Target, a bacterial hydrolase: MNFNDKLILAIDFDGTIVDDAYPKIGRPKLFAFETLKRLQQDGHRLILWTYRSDVRLQEAVDFCQDNGLNFYAVNRSFPEEEFDSSKSRKIHADLFIDDRNIGGFIGWGEVYQILSNPNYNPLKLEKKKGFFYFFRR

Starting binder, a nanobody: EVQLVESGGGLVQPGGSLRLSCAASGYPFEKLDFGWYRQAPGKGREFVAAILWEGVLLYADSVKGRFTISRDNSKNTVYLQMNSLRAEDTAVYYCAATESSRDTYDYWGQGTQVTVSS

Predicted starting complex, target first:
């Protein structure tokens, strides 16, 4: 992956931007908004990708807006996309940042390093030193 | 479990300087992301600065150019150097930390008061 490329990032809300307290909005996770705003400043596009719908979705969007974060699109691949039952339900994004991955949520510090430091290898920072050496070879 | 203890707060005149310290224990210091938040009377808690474990620095726009966050791994301590202080910088300053590689808990200190007043 070329870390200088501008990416489309799909961002989950509950358990990722905030602590999961669905249907209520939990506490913001440390550095979540600051990291996301910095990624937007770096030129990345952010899609809010959440299982929230209707009123609960609007609450999440409004909460993010009150914290200075506006998404490129919400639960869609681009702003103008209209529902079409012949199309895939999965949005098109380059990366998905979510707490429901097999490895869990990696933390906002880790997310920023992965996306902003071309020399950073997240597997070696989670693994033993010997494992790090093998990946570099 | 991470424990955070802030120090260095106090009373200072406008234009003055203070250096806040945050001593951390209970986890490998070099594996933590650190930040400072502040809360003025009658207001919500707001972000000030962060230093991510690979040395990445984030600053609120209101403090850029005046505040510098740093860390000293040999002392397990994070610093906030505050220069050109203004009355609006008056707040309780909180150190915060989270694990850089797996974010399951956020840790907070008890806070230290900074008062900018003539």
């Amino acid at each position: 992956m070329n870390f200088n490329d501008k990416l489309i990032l799909a961002i989950d809300f509950d358990g990722t931007i905030v602590d999961d307290a669905y249907p209520k909005i939990g506490r913001p996770k440390l550095f979540a908004f600051e990291t996301l705003k910095r990624l937007q400043q770096d030129g990345h596009r952010l899609i809010l990708w959440t299982y929230r719908s209707d009123v609960r979705l609007q609450e999440a969007v409004d909460f993010c807006q009150d914290n200075g974060l506006n998404f490129y699109a919400v639960n869609r691949s681009f702003p103008e996309e209209e529902f079409d039952s012949s199309k895939s339900r999965k949005i098109h994004a380059d990366l998905f940042i979510d707490d429901r991955n097999i490895g869990g949520f990696i933390g906002w510090g880790e997310v920023y390093q992965i996306l902003s430091n071309p020399n950073y290898n997240p597997l070696k920072l989670e693994k033993k030193k010997g494992f790090f050496y093998f990946f570099r070879r | 479990e991470v424990q955070l203890v802030e120090s260095g707060g106090g009373l200072v005149q406008p234009g003055g300087s203070l250096r806040l310290s945050c001593a951390a224990s209970g986890y490998p210091f070099e594996k933590l992301d650190f930040g400072w938040y502040r809360q003025a009377p009658g207001k919500g808690r707001e972000f000030v600065a962060a230093i991510l474990w690979e040395g990445v620095l984030l600053y609120a726009d209101s403090v850029k150019g005046r505040f510098t966050i740093s860390r000293d791994n040999s002392k397990n301590t994070v610093y906030l150097q505050m220069n050109s202080l203004r009355a609006e910088d008056t707040a309780v300053y909180y150190c915060a930390a989270t694990e850089s590689s797996r974010d399951t808990y956020d840790y907070w200190g008890q806070g230290t008061q900074v008062t900018v007043s003539s």

Residues are numbered sequentially along each chain, not by an antibody scheme. The site combined two helical stretches of the target, around E34–R38 and G109–Q113, with nearby loops carrying the hydrophobic L30, F31 and F105. The binder's framework residues Y37, F47 and W108 lay against L30, F31 and E34, its CDR2 reached both helices, and its CDR3 met the loops. Every structure and outcome here is a model's prediction, and none was measured in a laboratory.

## Mutant 1: K31→R/E54→Q

K31→R/E54→Q was predicted to perform like the running best, the starting binder. Position 31 in CDR1 had no stable contact with either side chain. In CDR2, Q54 kept the glutamate's packing against target Q113 and added a hydrogen bond to it, with no net benefit for the pair.

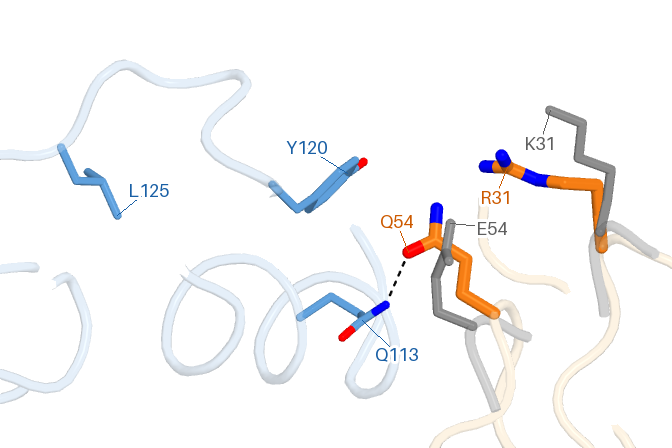
K31→R/E54→Q with target Q113, Y120 and L125, showing old side chains in gray, new ones in orange and target residues in blue. Dashes in these pictures mark polar contacts in a single prediction; the description keeps to bonds found in a majority of the models.

## Mutant 2: T98→I

In the modelled complex, T98→I was affinity-neutral. This CDR3 threonine had touched target L30 and F31, whereas isoleucine touched only L30. Binder D106 gained a salt bridge to target R27, but the design ranked no higher for it.

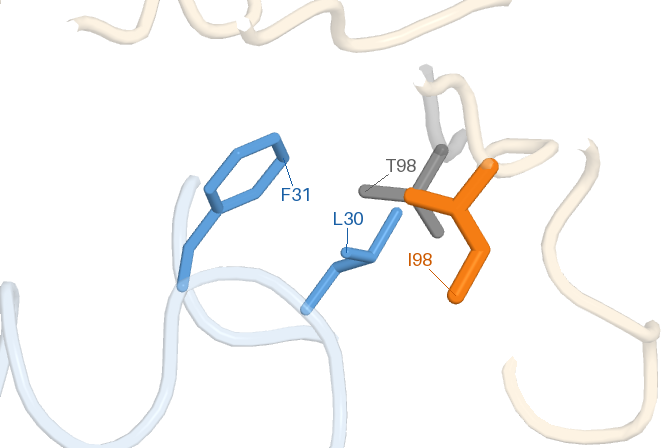
T98→I with target L30 and F31.

## Mutant 3: D106→V

With D106→V, predicted binding was far looser. The CDR3 aspartate had rested on target L30 and hydrogen-bonded to its backbone, despite lying near the like-charged target D19. Valine removed both the charge and the hydrogen-bonding side chain, and the model could no longer place the binder reliably. A polar group may matter at this edge of the hydrophobic patch.

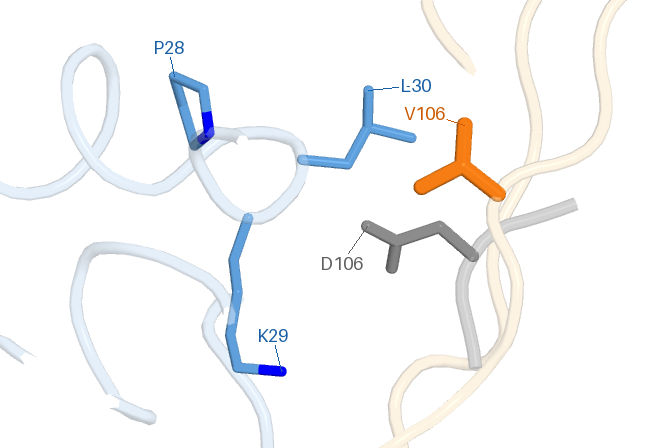
D106→V with target P28, K29 and L30.

## Mutant 4: L58→K

According to the model, L58→K sharply decreased binding. The CDR2 leucine had lain against target R38, whose long side chain offers a nonpolar flank. The mutant had no dependable pose, plausibly because lysine brought a positive charge beside that arginine.

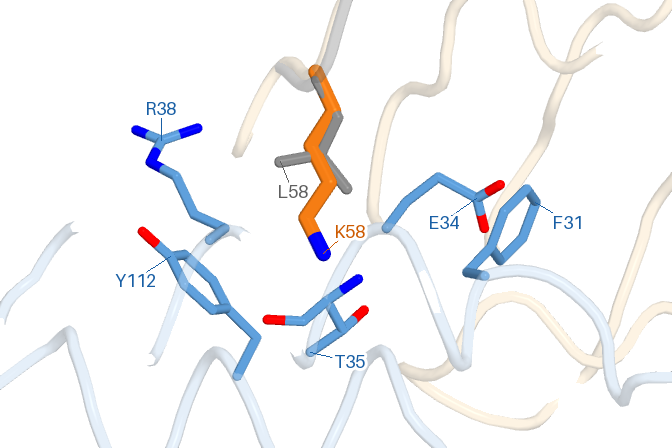
L58→K, laid onto the earlier design's pose, with target F31, E34, T35, R38 and Y112.

## Mutant 5: L52→T/L58→A

Between the running best and L52→T/L58→A, the prediction strongly favored the running best. Binder L52 had covered target G109 and Y112, while L58 met R38. Shrinking both CDR2 leucines probably removed too much nonpolar surface, and no convincing pose emerged. Neither mutation could be blamed separately.

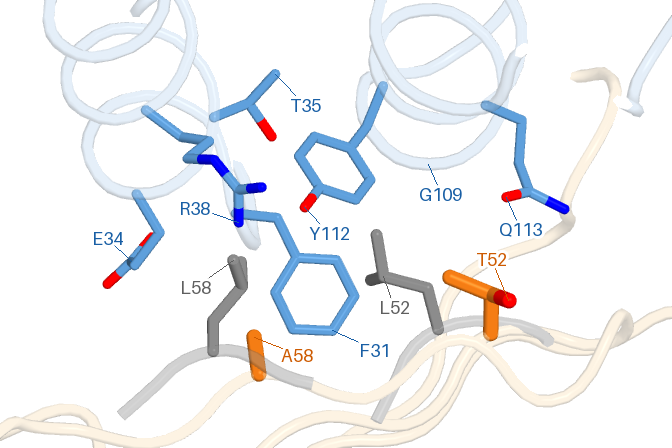
L52→T/L58→A with target F31, E34, T35, R38, G109, Y112 and Q113.

## Mutant 6: S101→F

S101→F was predicted to outperform the running best and was carried forward. The CDR3 serine had only grazed target I106, whereas phenylalanine packed against target E110. Binder D103 also gained a main-chain hydrogen bond with target F105, although binder D33 and T98 lost touch with target F31. The ring probably filled space that serine could not reach.

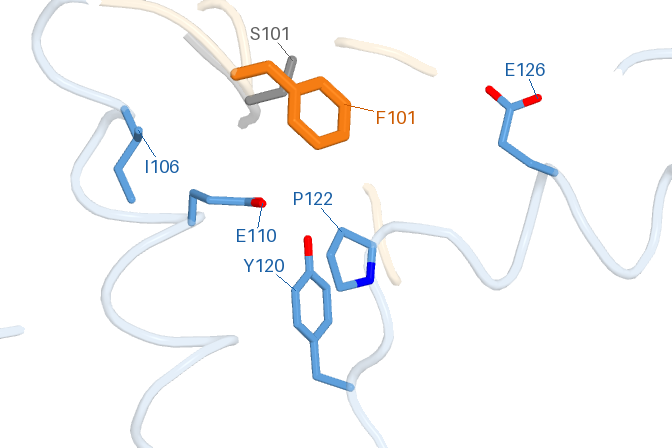
S101→F with target I106, E110, Y120, P122 and E126.

## Mutant 7: R102→D

R102→D was computed to enhance affinity and joined the running best. The CDR3 arginine had brushed target F105 and I106, and aspartate merely brushed Y133, so local contacts did not explain the gain. The binder shifted, and its E54 gained a backbone hydrogen bond to target Q113, while its D103 lost the one with F105.

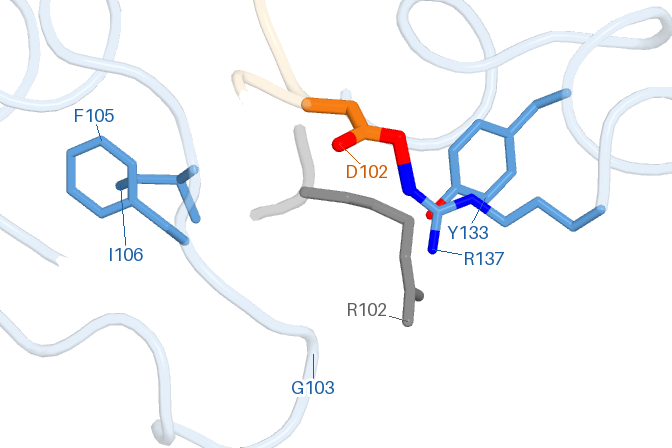
R102→D with target G103, F105, I106, Y133 and R137.

## Mutant 8: L52→F/W53→T

With L52→F/W53→T, predicted binding was tighter, and both CDR2 mutations were kept. L52 had by now been touching target F31 and G109; phenylalanine also reached T35, Y112 and Q113, spanning both helices. W53 had contacted target G109 and hydrogen-bonded to Y120, whereas the smaller threonine bonded to Q113. The pose moved again, and this comparison could not divide the credit.

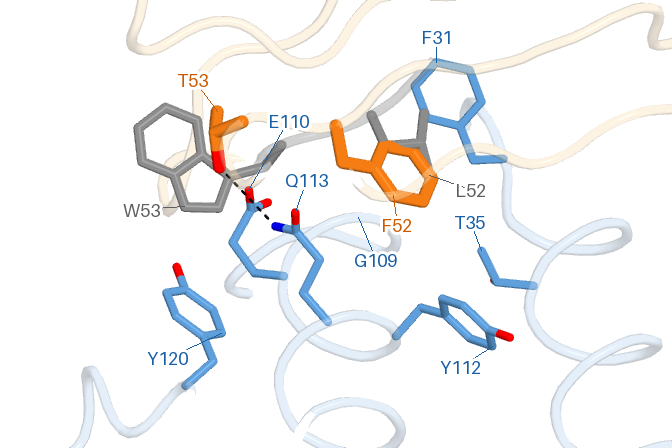
L52→F/W53→T with target F31, T35, G109, E110, Y112, Q113 and Y120.

## Mutant 9: F52→M

According to the model, F52→M decreased binding. Methionine kept target F31, G109 and Q113 but lost T35 and Y112, and binder L58 also let go of T35. A broad, rigid ring seemed to fill the space between the helices better than a flexible chain.

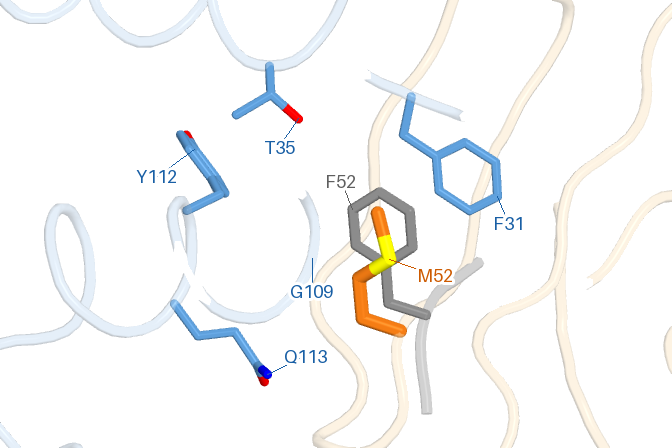
F52→M with target F31, T35, G109, Y112 and Q113.

## Mutant 10: Y59→N

Neither the running best nor Y59→N was the better predicted binder. This CDR2 position made no lasting target contact with either residue. Binder D106 lost its hydrogen bond to target L30 at no evident cost, so that bond alone probably did not explain the earlier D106→V result.

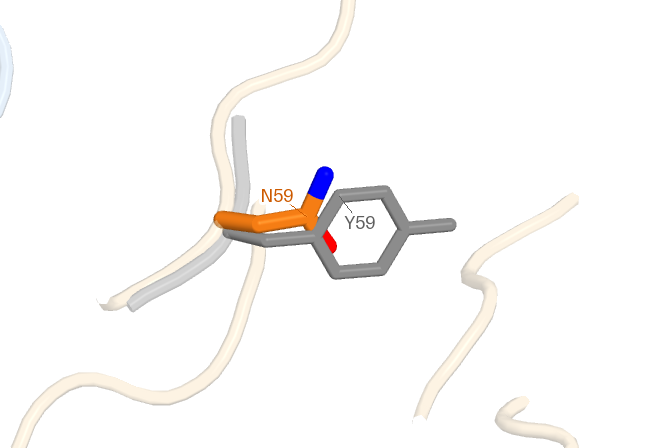
Y59→N, with no target residue close enough to be drawn.

## Mutant 11: F34→V/F101→Y

F34→V/F101→Y was expected to perform like the running best. Binder position 34, in CDR1, only skimmed target F31 before and after. F101 had come to pack against target I106, E110, P122 and L123, with a main-chain hydrogen bond to I106. Tyrosine lost P122 and L123 but added a hydrogen bond to E110, perhaps an even trade.

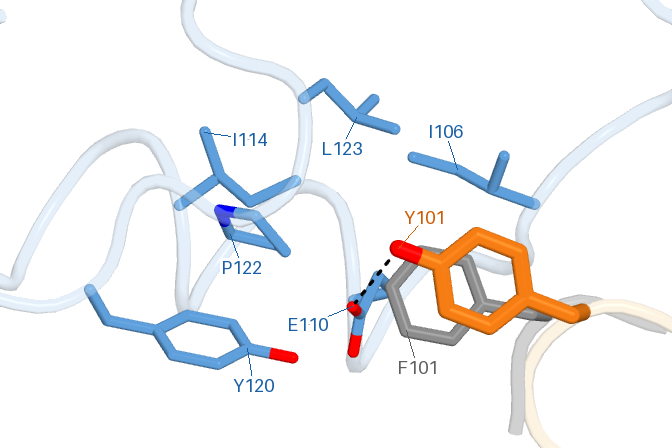
F101→Y with target I106, E110, I114, Y120, P122 and L123.

## Mutant 12: L58→K

On the updated binder, L58→K was predicted to reduce affinity greatly. Leucine now nestled against target T35, R38 and Y112. Lysine kept Y112 and reached E34, but gave up packing on T35 and R38 and set its charge near the arginine. This supported the repulsion suspected earlier.

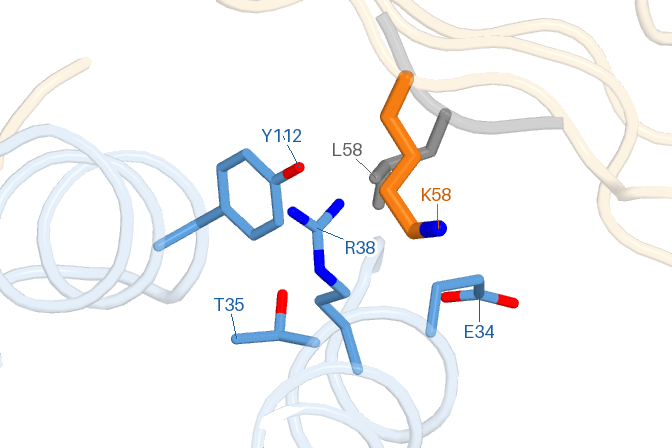
L58→K with target E34, T35, R38 and Y112.

## Mutant 13: E54→A/T98→V

With E54→A/T98→V, predicted binding matched the running best. A54 lost packing against target Q113 but kept Y120 and the backbone hydrogen bond to Q113, which needs no particular side chain. V98 settled against target L30 and F31, which threonine had by now only grazed. As with isoleucine, a more hydrophobic residue at 98 brought no evident gain.

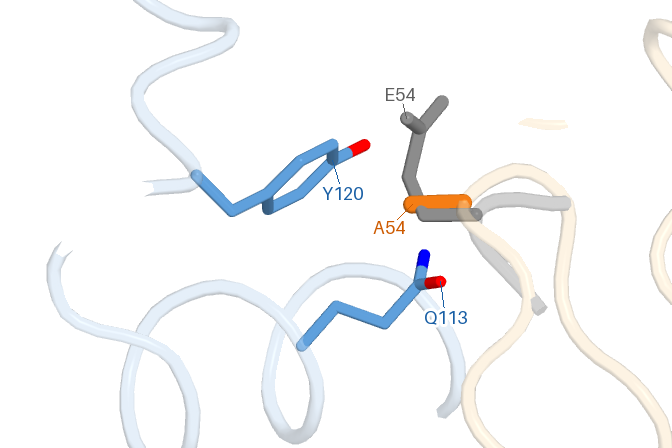
E54→A with target Q113 and Y120.

## Mutant 14: F34→Y

According to the model, F34→Y left binding essentially unaffected. Both CDR1 rings made only glancing contact with target F31, and the added hydroxyl found no partner on the target.

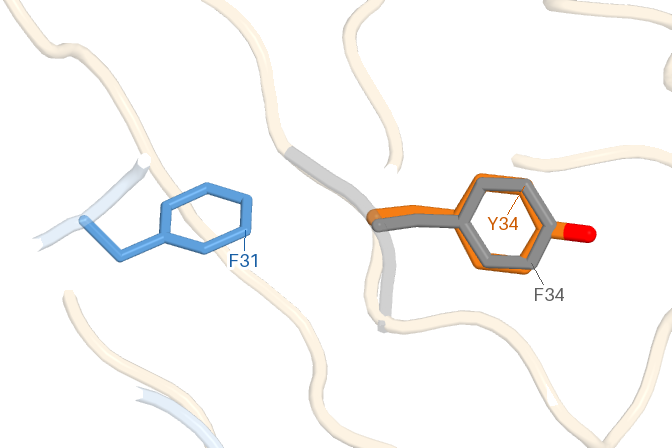
F34→Y with target F31.

## Mutant 15: D33→F/T53→L

Between the running best and D33→F/T53→L, the better predicted binder was the running best. In CDR1, F33 replaced a like-charge approach to target E110 with packing on G109 and E110. L53 touched target Q113 and Y120 and bonded to Q113 through the backbone, replacing threonine's hydrogen bond. However, binder F52 and E54 both lost hold of Q113. The added bulk may have displaced them, though either mutation could have been responsible.

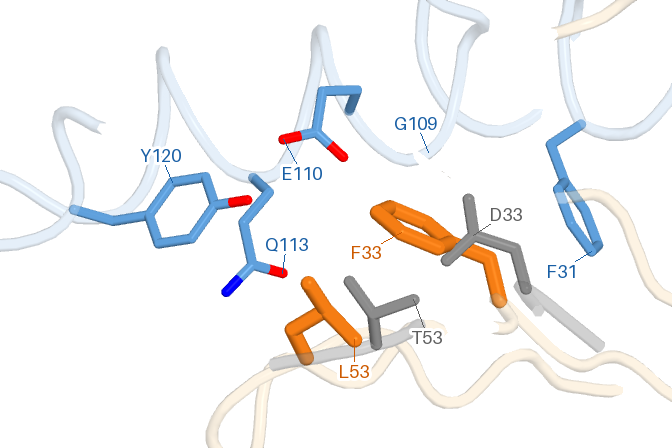
D33→F/T53→L with target F31, G109, E110, Q113 and Y120.

## The resulting binder

The best design overall was mutant 8: EVQLVESGGGLVQPGGSLRLSCAASGYPFEKLDFGWYRQAPGKGREFVAAIFTEGVLLYADSVKGRFTISRDNSKNTVYLQMNSLRAEDTAVYYCAATESFDDTYDYWGQGTQVTVSS

It carried L52→F/W53→T/S101→F/R102→D and was predicted to bind far better than the starting binder, with a confidently modelled interface.

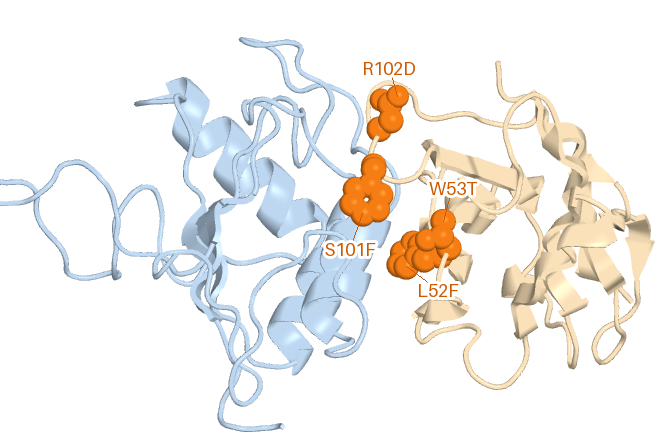
The whole final complex, with the target pale blue, the binder pale orange and side chains that differ from the start as orange spheres.

## What the target wanted

The predictions favored a nonpolar core on the binder. An aromatic ring at 52 spanned the target's helices, leucine at 58 met target T35, R38 and Y112, and phenylalanine, or apparently tyrosine, at 101 covered target I106 and E110. Binder Y37, F47, A50, A96 and W108 surrounded target L30 and F31, but were never varied.

Around that core, the predictions favored aspartate over valine at binder 106 and over arginine at 102, for reasons the contacts left unclear. Threonine at 53 bonded to target Q113, though its contribution was never isolated. Binder positions 31, 34, 54, 59 and 98 tolerated the substitutions tried.

The changes to avoid, by these predictions, were a positive charge at binder 58 beside target R38, shrinking 52 and 58 together, exchanging the ring at 52 for methionine, and placing bulky hydrophobic residues at both 33 and 53.